Nanobody variants against Protein YobA

The target was Protein YobA from Burkholderiaceae, possibly a single domain of it: MLCAAALFVAQSAGAHVFPSQREPAAGSTVSAPAQVTITFDGPLEPAFSTLTVTDAAGKPVSAGNASIDAQQPDVISAPLRALAAGHYTVHWVAVASDGHRTHGDYSFDVK

The starting nanobody, numbered sequentially along its chain: QVQLVESGGGLVQAGGSLRLSCAASGFTVEVWRMEWYRQAPGKEREGLAYIGIGGHGTRYADSVKGRFTISRDNAKNTVYLQMNSLKPEDTAVYYCNVVMADEDGWEVEYWGQGTQVTVSA

Structure prediction before any mutation:
């Protein structure tokens, strides 16, 4: 006999997703990239997951909205404007398919 | 308070095996991402493997894929790294860590102290 109690416990055990790969890597110094890509350790909810990039003054440098390819639901990317040499911060919000939300920041430098 | 304590390191001949343990306290290993890293003298810290939350599975760095296996014993709140076919190049301090979200949802990491593995030719 499976009952209503099982429906929440099984769902809540799923959970938070975290970055497993970042391009550019956190703390790296790279030639100006055309985009930022984060691969998570589980699938993202496209409607609520976001990715933005700001320069050292805090101004947005994205060239368009972040997107998630339906064929790669664990990957989010955002296109960038042409970046000058400097320090950049990536801001991400990840919502897992069961609704758990995580967020974080990391940086990279452009030479 | 989150703590991670690695054990099981030591001296082993090339071709041998070791199993490292990461005993966790202050959190439940089942519900968070657990990782193994290593750092050899004069080199940058290298990520080796992680075991994801629930059914998200495991991932391995190419340098250890097929030789190392990460596993989790939820009853003992412990994560393992089974290391087979060891090479002198595997000599390093091995660290476990946990990736968690705090009460506001921010990503945070905690690290163990490390355990030395030395592989002799």
């Amino acid at each position: 006999m499976l009952c209503a109690a099982a429906l929440f416990v099984a769902q809540s055990a799923g959970a938070h997703v975290f970055p497993s790969q970042r391009e550019p890597a956190a703390g790296s110094t790279v030639s100006a990239p055309a985009q930022v890509t984060i691969t998570f350790d589980g699938p993202l909810e496209p409607a609520f997951s976001t990715l933005t990039v700001t320069d050292a003054a805090g101004k947005p440098v994205s060239a368009g909205n972040a997107s998630i390819d339906a064929q790669q639901p664990d990957v989010i990317s955002a296109p960038l404007r042409a970046l000058a040499a400097g320090h950049y911060t990536v801001h991400w919000v990840a919502v897992a398919s069961d609704g758990h939300r995580t967020h974080g920041d990391y940086s990279f430098d452009v030479k | 308070q989150v703590q991670l304590v690695e054990s099981g390191g030591g001296l082993v001949q090339a071709g041998g095996s070791l199993r490292l343990s990461c005993a966790a306290s202050g959190f439940t290993v089942e519900v968070w991402r657990m990782e193994w890293y290593r750092q050899a003298p004069g080199k940058e810290r290298e990520g080796l493997a992680y075991i994801g939350i629930g059914g998200h599975g495991t991932r391995y760095a190419d340098s250890v894929k097929g030789r190392f296996t990460i596993s989790r014993d939820n009853a003992k709140n412990t994560v393992y790294l089974q290391m087979n076919s060891l090479k002198p190049e595997d000599t390093a301090v091995y660290y476990c860590n946990v990736v968690m979200a705090d009460e506001d949802g921010w990503e945070v990491e905690y690290w163990g102290q490390g355990t030395q593995v030395t592989v002799s030719a």

None of these binders was made or tested, and all structures and binding effects are computed predictions.

The first variant, D104E+E107D, was predicted to bind far more weakly than the starting design. In the binder's CDR3, D104 and E107 had hydrogen-bonded to target H103 through the backbone. E107 had also packed against target F18 and W92 and formed a salt bridge with R22. The variant had no reliable pose. Both mutations preserved charge, so reach may have mattered: aspartate is a methylene shorter than glutamate.

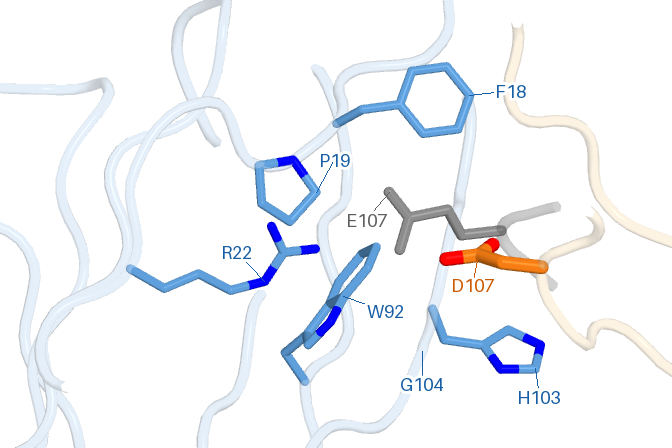
E107D overlaid on the earlier pose near target F18, R22 and W92, with the old side chain gray, the new one orange and target residues blue. Dashes in these pictures mark polar contacts in a single prediction; the text goes by what most predictions agree on, which may be fewer bonds.

For A101V+G105R, the predicted effect was strongly negative, and placement became uncertain. Binder A101 had rested against target F18, while G105 had made a backbone hydrogen bond with target H103. Either larger side chain could have crowded this part of CDR3.

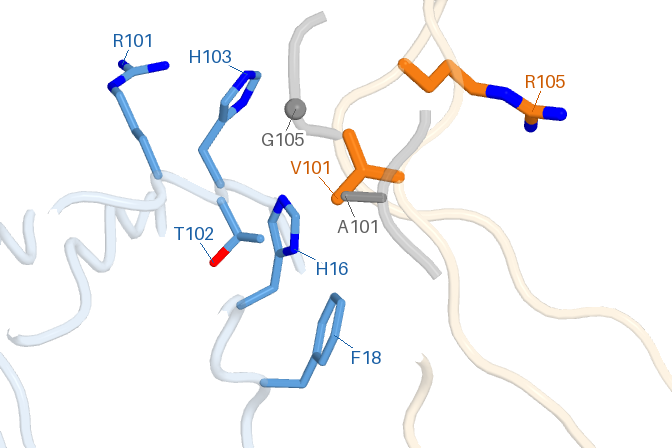
A101V+G105R overlaid on the earlier pose near target F18 and H103.

V99P+G105Y was predicted to be very harmful. Binder V99 had packed on target F18, but neither that contact nor the G105 backbone bond could be confidently modelled afterward. Proline restricts the backbone and removes an amide hydrogen, while tyrosine adds considerable bulk, so either might have distorted CDR3.

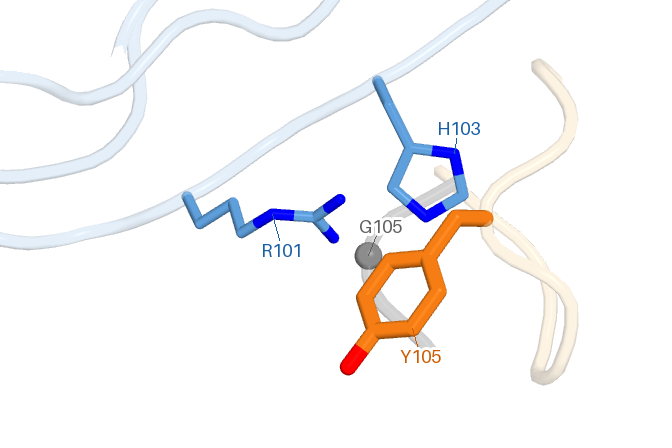
G105Y overlaid on the earlier pose near target R101 and H103.

With D104N+W106F, predicted binding was much weaker, and no dependable pose emerged. Binder W106 had lain across target H103, G104 and D105. Phenylalanine offers a smaller ring with no hydrogen-bond donor, and asparagine removed the charge at binder position 104. The two effects could not be separated.

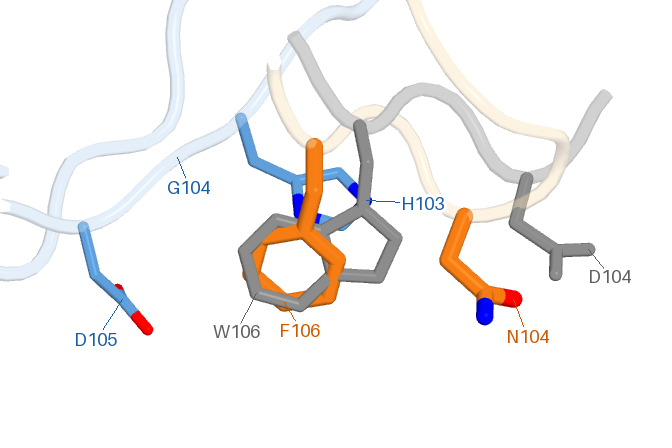
D104N+W106F overlaid on the earlier pose near target H103, G104 and D105.

G105I+W106H had a large negative predicted effect and left the pose unresolved. These binder neighbours had supplied backbone bonding and packing along the target strand containing H103. Branched isoleucine permits fewer backbone shapes than glycine, and histidine covers less surface than tryptophan. The starting design remained the incumbent.

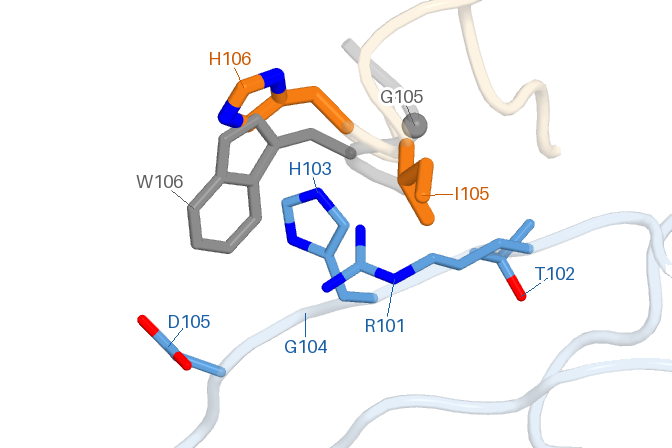
G105I+W106H overlaid on the earlier pose near target H103, G104 and D105.

G54P+E109T was predicted to bind more tightly and became the incumbent. Neither binder position, 54 in CDR2 or 109 in CDR3, touched the target consistently before or after. Elsewhere, binder V31 gained packing against target A13. Proline may have stiffened CDR2 usefully, but the contacts did not establish a cause.

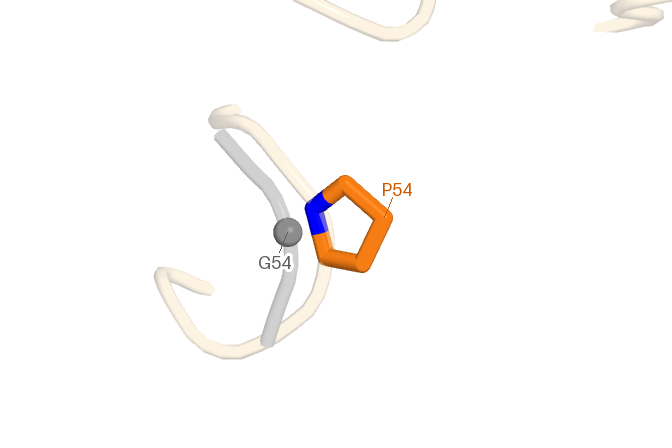
G54P, with no target residue close enough to draw.

M100I+E107R was predicted to be very harmful relative to the new incumbent, and its placement was unreliable. Binder M100 had only grazed target F18, whereas E107 had paired with target R22. Arginine would put like charges together there, a plausible penalty, although M100I may have contributed.

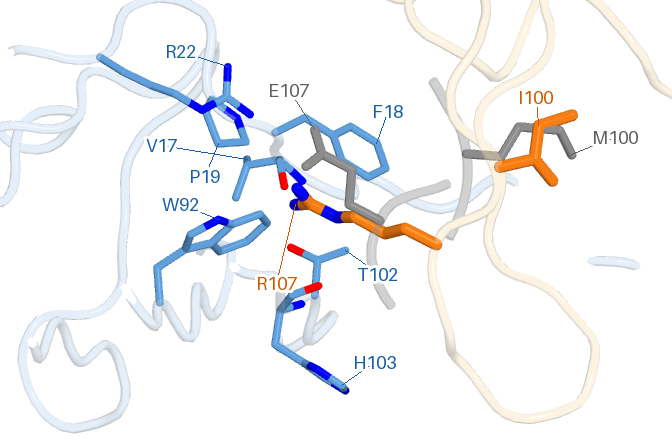
M100I+E107R overlaid on the earlier pose near target F18, R22 and W92.

Predicted binding for A101M+W106N was far weaker, with no convincing pose. Methionine needed more room than the binder's alanine had occupied against target F18. Asparagine gave up the aromatic surface that had covered target H103 through D105. Crowding, lost packing or both could have been responsible.

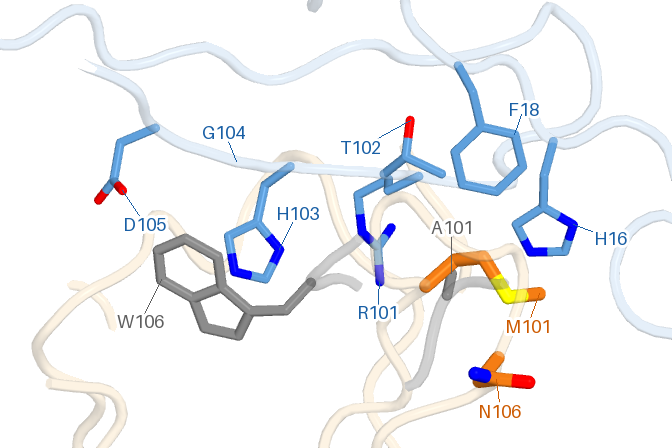
A101M+W106N near target F18, H103 and D105.

For Y50N+G105T, the predicted effect was sharply negative. Y50, in the binder's CDR2, had packed against target S20 and D41, a span that asparagine would struggle to cover. Threonine meanwhile replaced the glycine bonded to target H103. The variant could not be placed with confidence, so neither explanation could be checked.

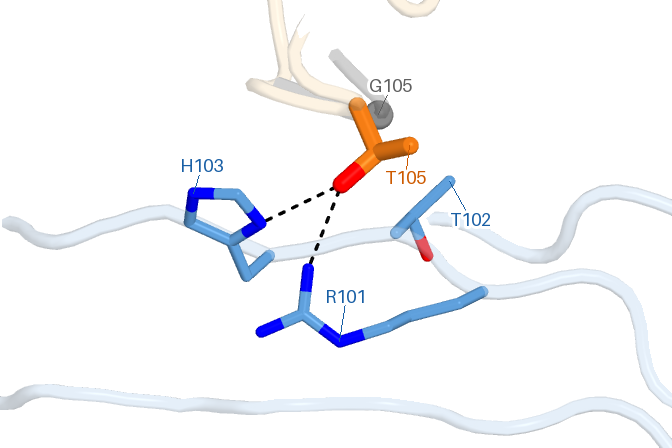
G105T near target R101, T102 and H103.

M100Y+G105H was predicted to bind much more weakly and lacked a trustworthy pose. It put rings in place of the binder methionine that brushed target F18 and the glycine beside target H103. CDR3 may have been unable to accommodate them while keeping its backbone against the target.

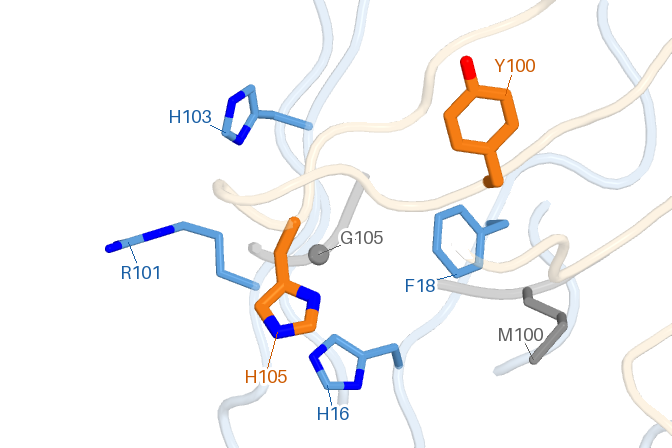
M100Y+G105H near target F18 and H103.

A101Q+W106F was predicted to be highly harmful, with the binder's position again in doubt. Glutamine brought a long polar side chain to where alanine had met target F18. Phenylalanine again reduced the ring facing target H103 through D105, but as before it was not tried alone.

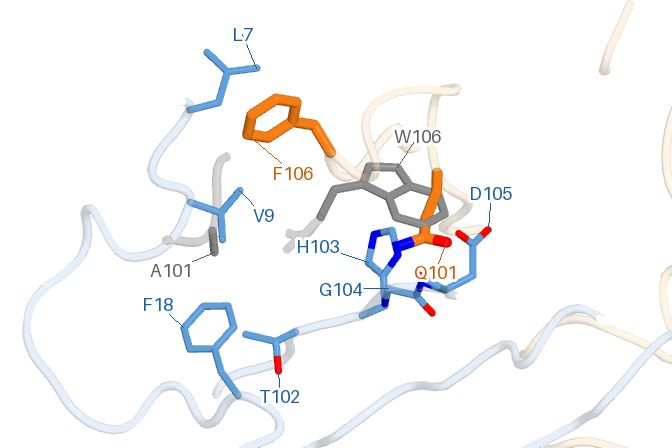
A101Q+W106F near target F18, H103 and D105.

For A49T+W106Y, the predicted effect was positive, and both mutations joined the incumbent. Binder Y106 kept tryptophan's packing on target H103, G104 and D105 and added a hydrogen bond to D105. Tyrosine's hydroxyl, which phenylalanine lacks, may explain why this ring suited the site. Framework position 49 made no consistent target contact in either form, though an indirect contribution remained possible.

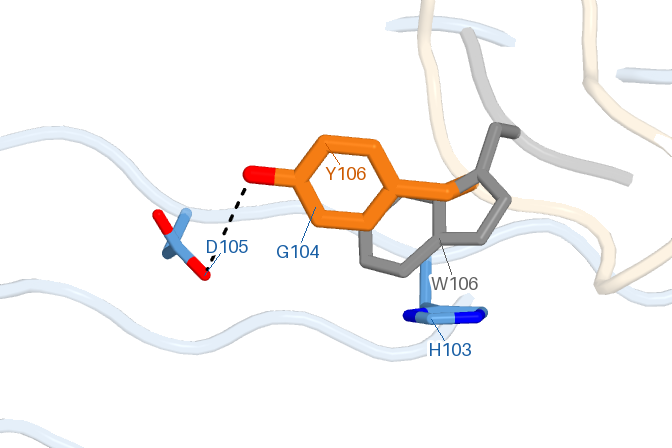
W106Y near target H103, G104 and D105.

With V31N+G105T, predicted binding was far weaker and the pose uncertain. V31, in the binder's CDR1, no longer touched the target consistently in the incumbent, whereas G105 still bonded to target H103. Suspicion therefore fell more on the loss of glycine.

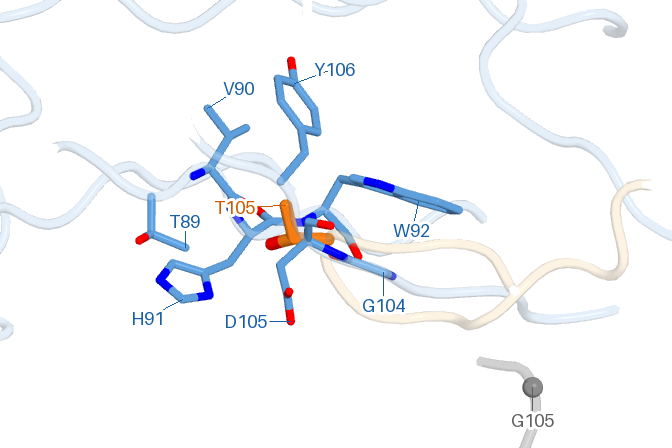
G105T overlaid on the earlier pose near target W92, G104 and D105.

V99L+A101G had a strongly negative predicted effect and gave no secure placement. Both original binder residues had packed on target F18. Leucine moves the branch point outward, while glycine removes alanine's methyl and loosens the backbone. Even these modest changes may have spoiled the fit around the ring.

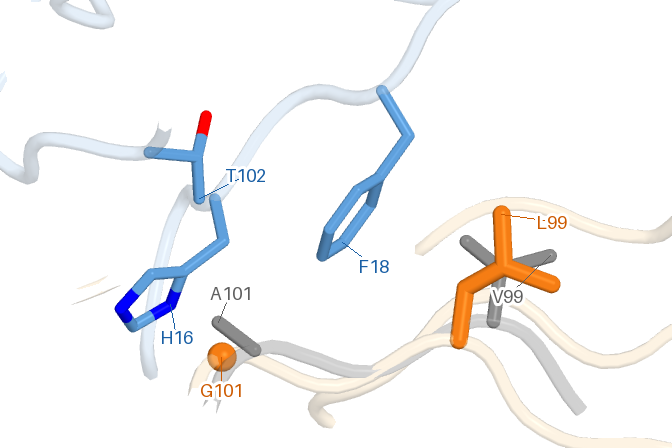
V99L+A101G near target H16 and F18.

V99F+Y106V was predicted to bind far more weakly, without a credible pose. Phenylalanine added bulk where the binder's valine had met target F18. At binder position 106, valine could supply neither tyrosine's broad packing surface nor a side-chain hydrogen bond to target D105.

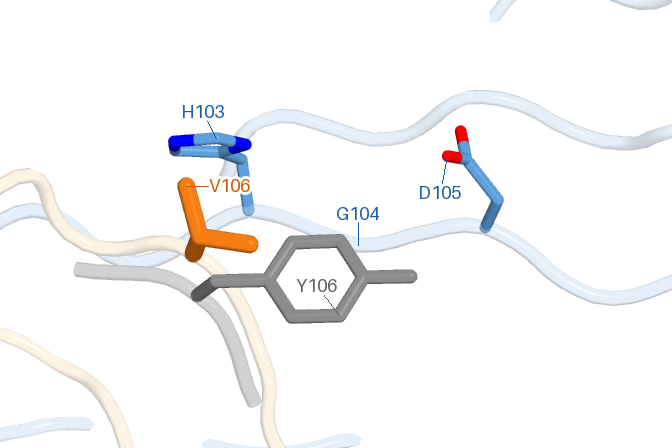
Y106V near target H103, G104 and D105.

V99M+A101D was predicted to be severely harmful, and the complex could not be modelled reliably. The binder's two compact contacts with target F18 became a long flexible chain and a carboxylate. Burying a charge against a nonpolar ring is generally costly, which may account for part of the loss.

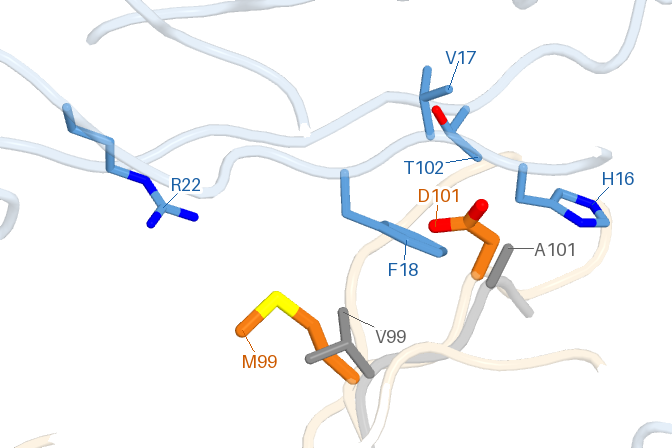
V99M+A101D overlaid on the earlier pose near target H16 and F18.

For D102H+G105A, predicted binding was much weaker and placement doubtful. Binder D102 had made no consistent target contact, and alanine added only a methyl to the glycine bonded to target H103. Every replacement of G105 had now accompanied a large predicted loss. This suggested a need for glycine's small size or backbone freedom, although no variant isolated it.

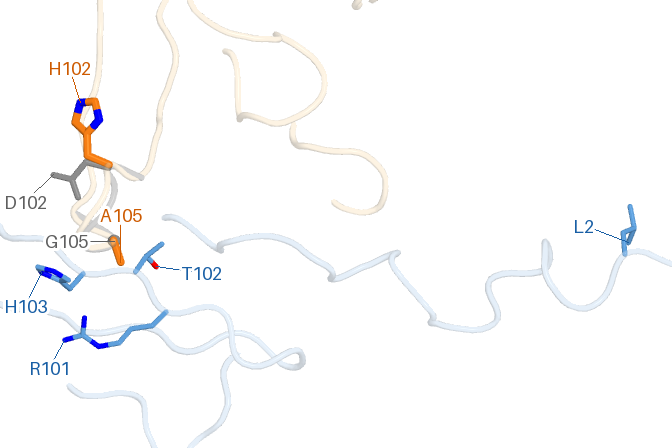
D102H+G105A near target R101, T102 and H103.

I53G+V99I was predicted to be helpful and became the incumbent. In the binder's CDR2, I53 had packed on target A15, which glycine only grazed. Binder P54 now packed on A15, and H56 gained packing on target A15 and V17 while losing a hydrogen bond to the backbone of D41. Removing the isoleucine may have let the loop settle differently. Binder I99 kept the contact with target F18, perhaps because it retains valine's branching next to the backbone, unlike the earlier replacements. Neither mutation could be credited alone.

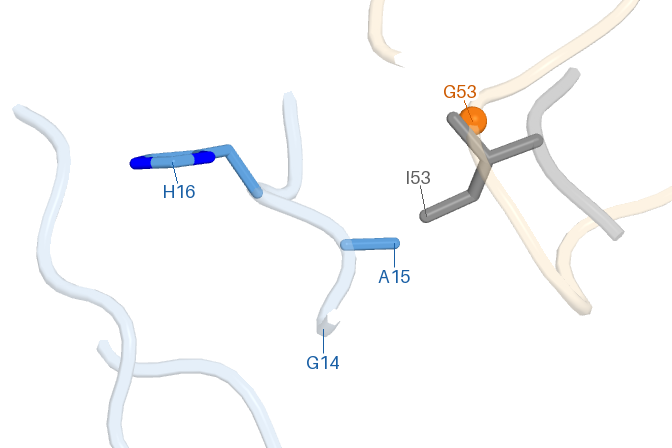
I53G near target G14, A15 and H16.

The best design carried A49T+I53G+G54P+V99I+W106Y+E109T. It was predicted to bind far more tightly than the start, with moderate confidence in its modelled interface.

Its sequence was: QVQLVESGGGLVQAGGSLRLSCAASGFTVEVWRMEWYRQAPGKEREGLTYIGGPGHGTRYADSVKGRFTISRDNAKNTVYLQMNSLKPEDTAVYYCNVIMADEDGYEVTYWGQGTQVTVSA

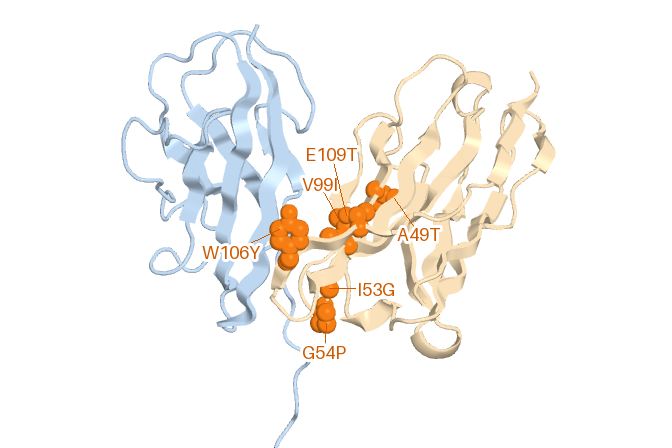
The final complex, with the target pale blue, the binder pale orange and side chains that differ from the start as orange spheres.

The predictions favored a binder that surrounded target F18 and held CDR3 against the strand containing target H103. Around F18, that meant a branched isoleucine or valine at binder position 99, a small alanine at 101, and W32, which also packed on target H16. Along the strand, it meant backbone hydrogen bonds from binder D104, G105 and E107, with a large aromatic at 106, preferably tyrosine bonding to target D105. Complementary charges paired binder E107 with target R22 and binder R33 with target D41. R33 also bonded to the backbone of target F18 and P19, though neither it nor W32 was varied. In CDR2, Y50 covered target S20 and D41, while P54 and H56, following glycine at 53, packed on target A15.

The predictions argued against any side chain at binder position 105, replacing A101, shortening or reversing the charged side chain at 107, and losing the large rings at 50 and 106. Because all mutations came in pairs, these preferences remained inferences, best supported where several variants agreed.